The target was the IIA subunit of a phosphotransferase system (PTS) sugar transporter from Verrucomicrobiaceae, possibly a single domain of the full protein. Its binding site combined a loop running from Thr57 to Ser63, the strand residues His69 and Phe71, and a helical face from Tyr112 to Asn127. Arg53, Val94, Asp95 and Lys109 lay around these elements.

Target sequence: MQLASILTEQHIVPDMKSEDHWSAIAELVNYLDSQNLLAQESAPDVLAALEERERMTSTGIGSGVAIPHAFSEKIDHIIPVFGRSKTGIDFEAVDNCPVKFVILFIVPKAEYHMHLQTLAAIAKMFNNCTIRKDLIEAPDSAAILEILSRKASR

The starting design was a 67-residue minibinder with two helices and an acidic tail: MSRSERRRRTFRRLVLIAIQDFARLAAETDPDDAEEFRREQRDALRELVERLDEMLRDDDDDDDDDQ

Structure prediction before any mutation:
Amino acid sequence: MQLASILTEQHIVPDMKSEDHWSAIAELVNYLDSQNLLAQESAPDVLAALEERERMTSTGIGSGVAIPHAFSEKIDHIIPVFGRSKTGIDFEAVDNCPVKFVILFIVPKAEYHMHLQTLAAIAKMFNNCTIRKDLIEAPDSAAILEILSRKASR
Amino acid sequence: MSRSERRRRTFRRLVLIAIQDFARLAAETDPDDAEEFRREQRDALRELVERLDEMLRDDDDDDDDDQ
């Protein structure tokens, strides 16, 4: 599975403003809501679920990447959003480095196996330092999406 | 810290996250469905571990040339 197969330009925030993981999660949930990508009036419940999951253990997995996520019984497909922060976000990441790529997703509870495949694909893609460099230097959401559409390995 | 050590740290965090997610979903699953859920989760976790092991075996192909 490719990460880009679930993203469009509408699912990309190329210039995040937040400085910590709680505000970053809220920024991306508010963005999804503003784009009508969440069910009507579901944003508070989505935010609470994401915060509850993040409180268990930070989803900052290292190398500038965080994967905040939550499960929902109310959806039948993954709802993603990709955020880039050129300045970095304190996500309390495992390597104590700022996070520059936030991949937030809400997952149907029935799709746990797909969720794990998504985690593996993210880990593989962002292990590539050329991809990380290109994403930082991308001028807009279209360029970001093009980079995410590449094969993860050579 | 070496590239291999950084990859293993990321691997451990991903496995921890996957286990935490499994435990929460299992606690919320109807007992009548628990056996099938558990089997499906075991298969999915095995696949995750296999994918991460492949990443660690590829660490001699070093695209990770800056920090």

All structures and binding effects described here were computed, and only experiments could confirm them. Each variant was built from and compared with the best design so far, called the reference. Replaced residues always belong to the binder, and the partners they touch belong to the target. Because replacements were made together, the reasons offered are inferences.

The first variant changed Ile17 to Leu and Gln41 to Asp. Ile17 had packed on Thr59, and Gln41 on Tyr112. Predicted affinity was lower. Leu17 reached Thr57 and Ile67 as well as Thr59, but Asp41 hardly met Tyr112, and the binder's Ala18 lost its backbone hydrogen bond to that tyrosine. A short, charged side chain may have been a poor partner for the aromatic ring.

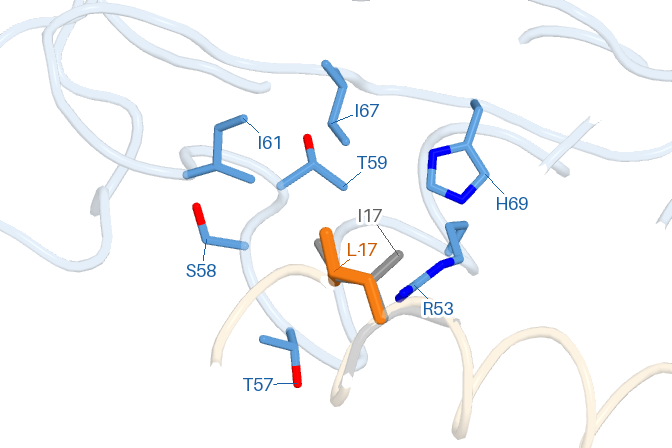
Ile17 to Leu near the target's Thr57, Thr59 and Ile67, with the old side chain in gray, the new one in orange and target residues in blue. Only one of the repeated predictions is pictured each time, with dashes for its possible hydrogen bonds; the text counts only contacts that most of the models share.

Next came Arg13 to Gly with Ala18 to Ile. Arg13 had lain against Thr57, Ile61 and Val94 while hydrogen bonding to the backbone of Ser58, and Ala18 had made the bond to Tyr112. The calculation strongly disfavored the pair. Gly13 only grazed Ile61, and Ile18 packed on Tyr112 and Leu116 without the hydrogen bond. Glycine probably left the loop uncovered, and it also tends to destabilize helices.

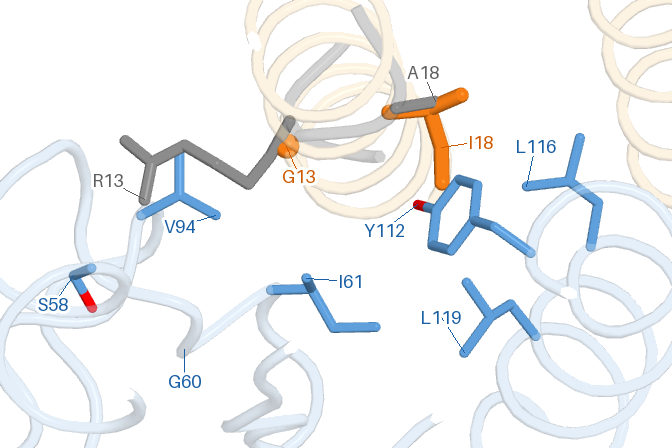
Arg13 to Gly and Ala18 to Ile, with the target's Ser58, Ile61, Val94, Tyr112 and Leu116.

Asp21 to Ser was combined with Glu47 to Leu. Asp21 had formed a salt bridge with Arg53, hydrogen bonded to His69 and His115, and touched Phe71, while Glu47 had hydrogen bonded to Gln117. Predicted affinity was much lower. Ser21 still bonded to Arg53 and His69, but without the charge pairing or the link to His115, and Leu47 found no lasting partner. This cluster of arginine and histidines seemed to call for a carboxylate.

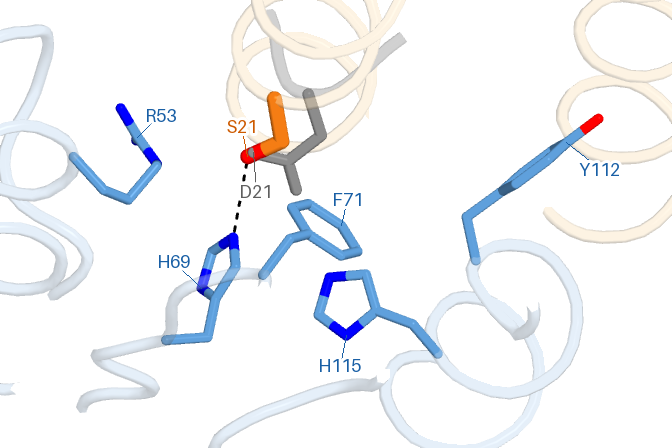
Asp21 to Ser among the target's Arg53, His69, Phe71 and His115.

Another variant changed the same Asp21 to Glu, along with Phe22 to Tyr, where the phenylalanine had only brushed Tyr112. It was heavily disfavored by the calculation. Glu21 kept the salt bridge and the bond to His69 but missed His115, and Tyr22 remained peripheral. Side-chain length may therefore have mattered as well as charge, although the tyrosine could have shared the cost.

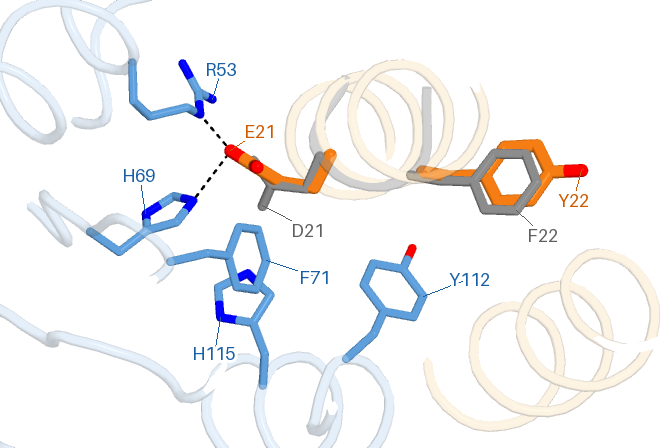
Asp21 to Glu and Phe22 to Tyr, with the target's Arg53, His69, Tyr112 and His115.

Leu16 to Glu was paired with Ala44 to His. Leu16 had rested on Thr57, and Ala44 on Tyr112 and His113. Predicted affinity was higher, and this variant became the reference. Glu16 had no stable partner, and His44 packed on His113 alone. Contact between the two histidine rings may have helped, but the contacts did not clearly explain the gain.

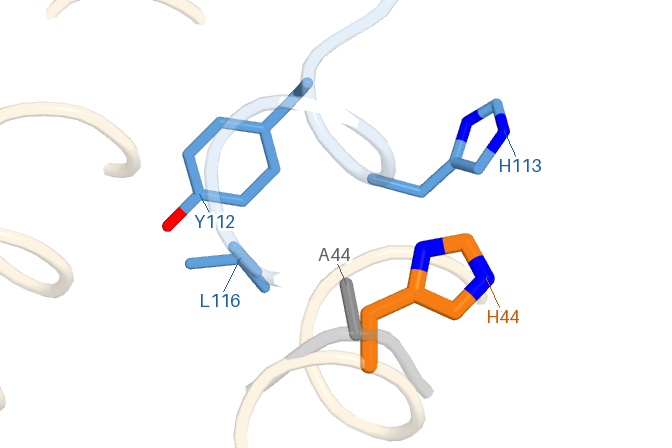
Ala44 to His beside the target's Tyr112, His113 and Leu116.

The following variant carried Arg24 to Lys, Leu45 to Lys and Asp59 to Asn. Arg24 had formed a salt bridge with Glu52 and packed on Met56, Leu45 had packed on Leu116, and Asp59 had skimmed Asn127. The calculation put affinity far lower. Lys24 retained only the salt bridge, and the other new residues made no persistent contact. The binder's Phe11, Leu14 and Leu48 also lost their packing, suggesting that a charge at position 45 disturbed the nonpolar surface facing the target helix.

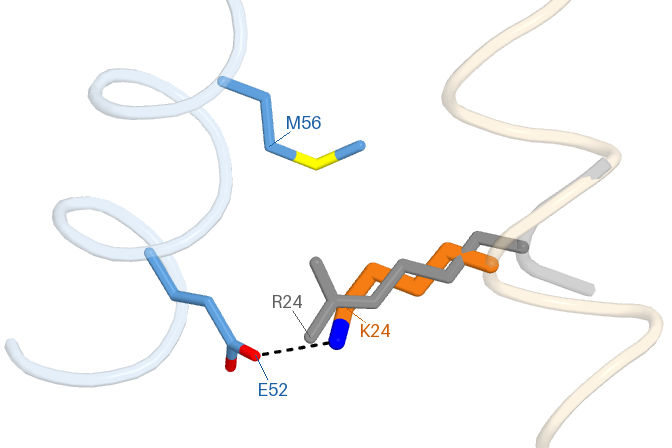
Arg24 to Lys near the target's Glu52 and Met56.

Arg24 to Glu was then tried with Leu48 to Tyr and Arg51 to Glu. Arg24 had its contacts with Glu52 and Met56, Leu48 touched Ala120, and Arg51 sat near the like-charged Lys124. The calculation favored this combination, making it the new reference. Tyr48 spread over Leu116, Leu119 and Ala120, while both glutamates made only marginal contact. Broader nonpolar coverage and relief of charge repulsion were plausible contributors, and the bridge to Glu52 appeared dispensable.

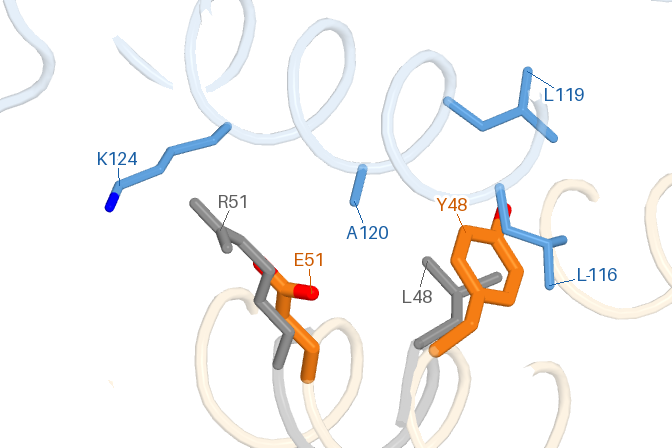
Leu48 to Tyr and Arg51 to Glu, facing the target's Leu116, Leu119, Ala120 and Lys124.

Ala18 to Met and Tyr48 to Phe altered the residue bonded to Tyr112 and the ring covering Leu116, Leu119 and Ala120. Predicted affinity fell sharply. Phe48 kept the same packing partners, whereas Met18 touched Leu116 and lost the backbone bond. As with isoleucine, bulk at position 18 was the likelier problem, though a role for the missing hydroxyl could not be excluded.

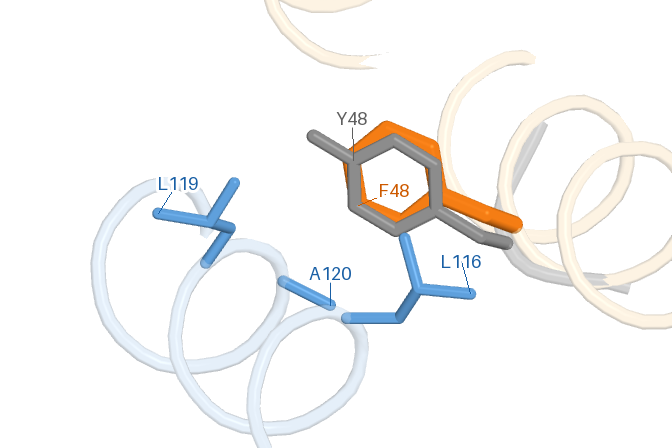
Tyr48 to Phe against the target's Leu116, Leu119 and Ala120.

The next replacements were Arg12 to Ala, His44 to Ala and Asp65 to Ala. Of the old residues, only His44 had a regular partner, His113. This variant was disfavored by the calculation. Ala44 still touched His113, and the other alanines stayed clear of the target, but the bond from the binder's Ala18 to Tyr112 disappeared. The result was consistent with a contribution from the histidine ring, without isolating it.

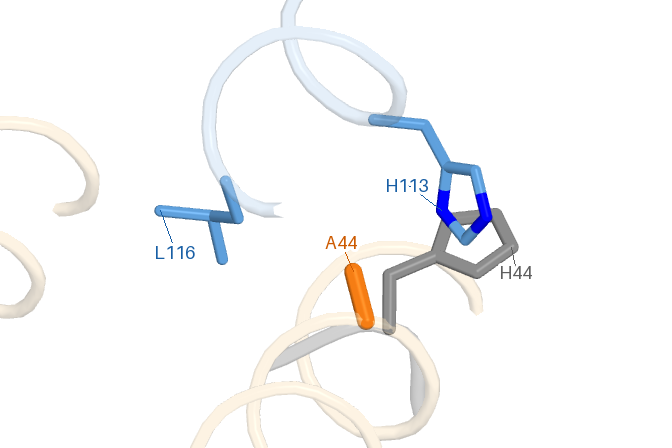
His44 to Ala near the target's His113 and Leu116.

Gln41 to Trp, His44 to Ser and Asp59 to Ser were introduced together. Gln41 had packed on Tyr112 and His44 on His113, while Asp59 had no settled contact. Computed affinity was lower. Trp41 covered Tyr112 and Leu116, but Ser44 scarcely reached His113 and Ser59 only grazed Asn127. The binder's Ala18 and Phe22 both lost Tyr112, so the large indole may have displaced existing interactions.

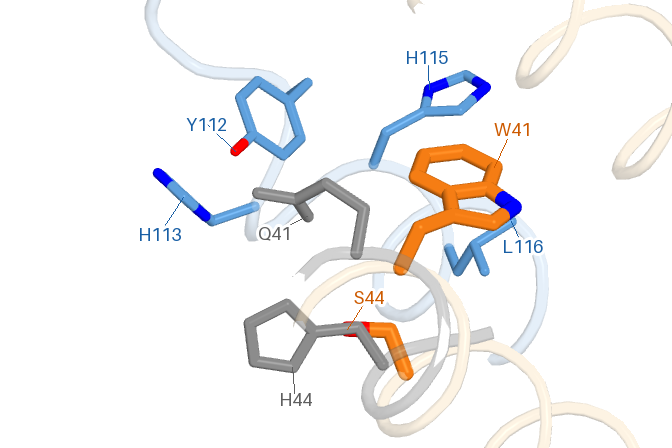
Gln41 to Trp and Ser in place of His44, with the target's Tyr112, His113 and Leu116.

His44 to Tyr came with Met55 to Ile. The histidine had touched His113, and the methionine Ala123 and Lys124. The calculation disfavored the change. Tyr44 packed on Tyr112 and His113, Ile55 shifted to Lys124 and Asn127, and the binder's Ala18 again lost its hydrogen bond. A larger ring may have crowded Tyr112, or branched isoleucine may have fitted less well than flexible methionine.

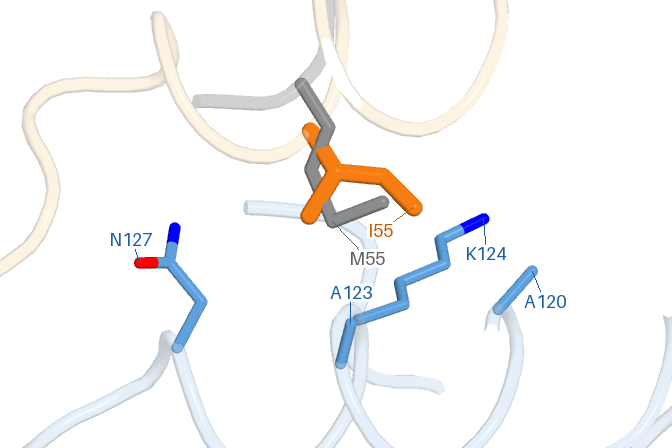
Met55 to Ile near the target's Ala123, Lys124 and Asn127.

A further variant combined Ile17 to Asp, Leu25 to Trp and Gln41 to Ser. In the reference, Ile17 packed on Arg53 and Thr59, Leu25 on Phe71, Lys109 and Tyr112, and Gln41 on Tyr112. Predicted affinity was far lower. The binder could not be placed reliably, so no new contacts could be interpreted. Altering several packing positions at once may have removed too much of the fit.

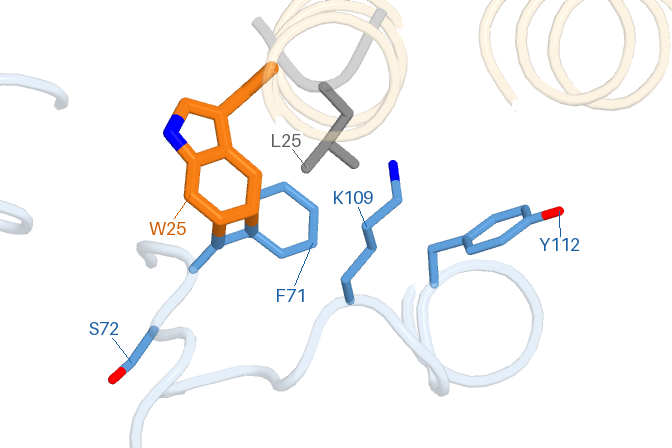
Leu25 to Trp, with the target's Phe71, Lys109 and Tyr112.

Gln41 to Met was tested alongside Leu45 to Tyr. Gln41 lay on Tyr112, and Leu45 by then made only light contact with Tyr112 and Leu116. The pair was strongly disfavored in the calculation. Met41 still packed on Tyr112 and Tyr45 barely reached Leu116, but the binder's Ala18 and Phe22 lost their hold on Tyr112. Extra bulk at position 45 possibly changed how the two binder helices sat around that residue.

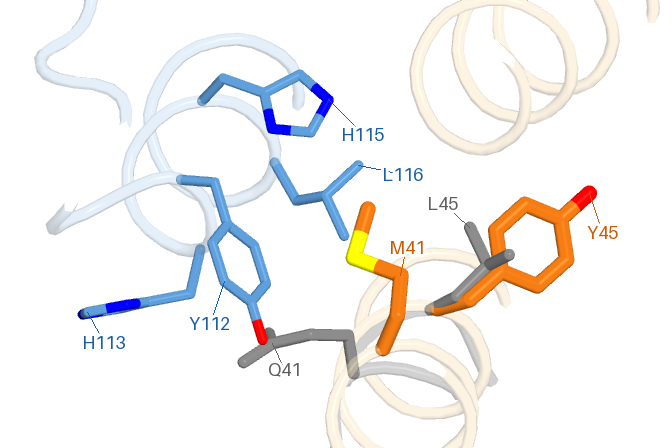
Gln41 to Met and Leu45 to Tyr, with the target's Tyr112 and Leu116.

Ala18 to Tyr was accompanied by Leu56 to Tyr. Ala18 supplied the backbone bond to Tyr112, and Leu56 lightly touched Asn127. Modelled affinity dropped a long way. Tyr18 packed on Leu116 without the bond, and Tyr56 had no consistent partner. Isoleucine, methionine and tyrosine had now each cost position 18 its hydrogen bond, suggesting that a small side chain let the backbone approach Tyr112.

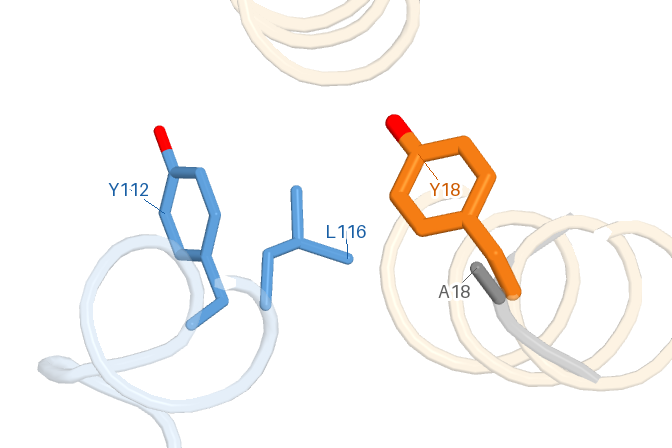
Ala18 to Tyr beside the target's Tyr112 and Leu116.

Then came Arg6 to Lys and Leu25 to Asp. Arg6 had just reached Asp95, whereas Leu25 sat among Phe71, Lys109 and Tyr112. Predicted affinity was much lower. Lys6 made no lasting contact, Asp25 only skimmed Lys109, and the binder's Glu28 lost its salt bridge to that lysine. Despite the nearby positive charge, this aromatic patch apparently needed nonpolar packing.

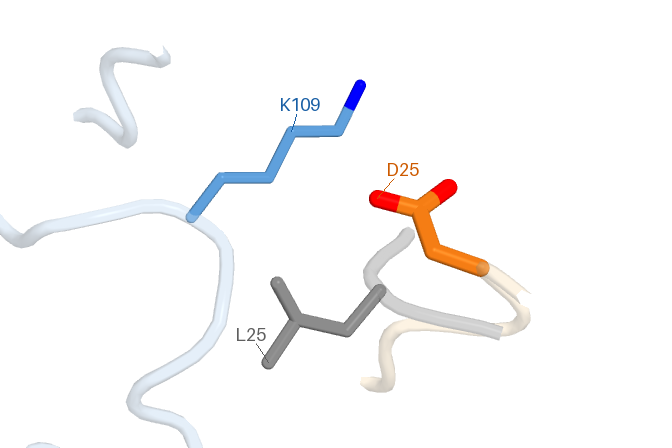
Leu25 to Asp near the target's Lys109, with the old binder laid onto the new pose.

Ile17 to Asn was joined with Phe22 to Tyr. Ile17 had packed on Arg53 and Thr59, and Phe22 on Tyr112. The calculation disfavored this variant by a wide margin. Asn17 hydrogen bonded to Arg53 and the backbone of Ser58, while Tyr22 moved onto His115 and Leu116 and the binder's Ala18 lost its bond. The new polar contacts may not have repaid the cost of shedding water, though Tyr22, present in an earlier disfavored variant, was also suspect.

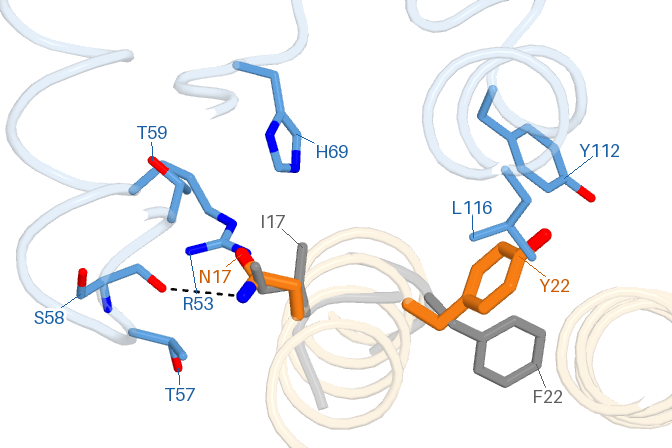
Ile17 to Asn and Phe22 to Tyr, with the target's Arg53, Ser58, Thr59, Tyr112 and Leu116.

Arg13 to Gln was made with Glu24 to Trp. Arg13 spanned Thr57, Ser58, Ile61 and Val94, and Glu24 sat loosely near Arg53 and Phe71. Affinity was predicted to be far lower. Gln13 kept those partners except Thr57, Trp24 packed on Phe71 and Lys109, and the binder's Gln20 lost its hydrogen bond to Arg53. The loop may have needed arginine's reach, or the tryptophan may have unsettled its neighbors.

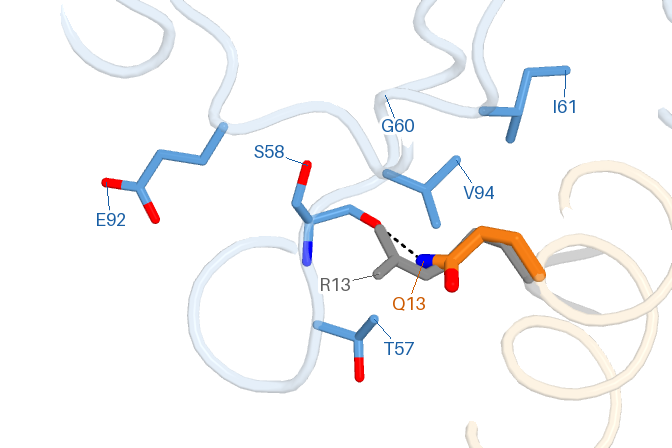
Arg13 to Gln, with the target's Thr57, Ser58, Ile61 and Val94.

Arg9 to Leu was combined with Glu28 to Gln. Arg9 had packed on Val94, and Glu28 had formed the salt bridge with Lys109. Predicted affinity was higher, so these replacements were kept. Leu9 packed on Val94 and Asp95, Gln28 held Lys109 through a hydrogen bond, and the binder's Arg6 and Arg7 gained contacts with Ser63 and Asn127, respectively. Leucine plausibly suited the nonpolar valine better than arginine had.

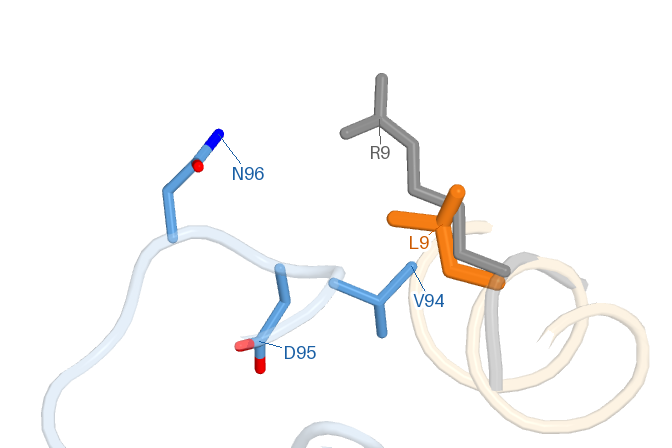
Arg9 to Leu beside the target's Val94 and Asp95.

That variant was the best overall, with a confidently modelled interface and a predicted affinity far higher than the starting design's. It carried Arg9 to Leu, Leu16 to Glu, Arg24 to Glu, Glu28 to Gln, Ala44 to His, Leu48 to Tyr and Arg51 to Glu.

Final sequence: MSRSERRRLTFRRLVEIAIQDFAELAAQTDPDDAEEFRREQRDHLREYVEELDEMLRDDDDDDDDDQ

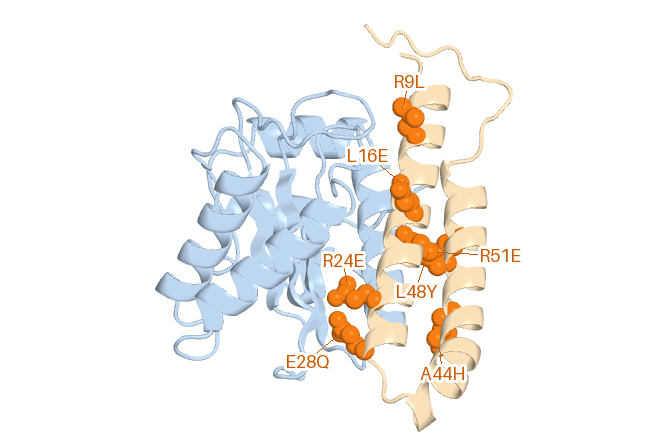
The final complex, with the target in pale blue, the binder in pale orange and side chains that differ from the start as orange spheres.

Taken together, the predictions favored a binder whose first helix carried most of the interface: a long Arg13 and nonpolar Ile17 against the target loop, a short, acidic Asp21 among Arg53, His69 and His115, a small Ala18 beside Tyr112, and Leu25 on the aromatic patch. Leu9 suited the edge at Val94. On the second helix, they favored Gln41 on Tyr112, His44 on His113, Tyr48 across Leu116, Leu119 and Ala120, and no positive charge at position 51 near Lys124. They disfavored variants with bulk at position 18, shorter residues at 13, polar residues at 17, tyrosine at 22, or charged or large aromatic residues at 25 and 45. Each preference came from combined replacements, but across them, added contacts were seldom favored when they cost the binder its existing fit around Tyr112 and Arg53.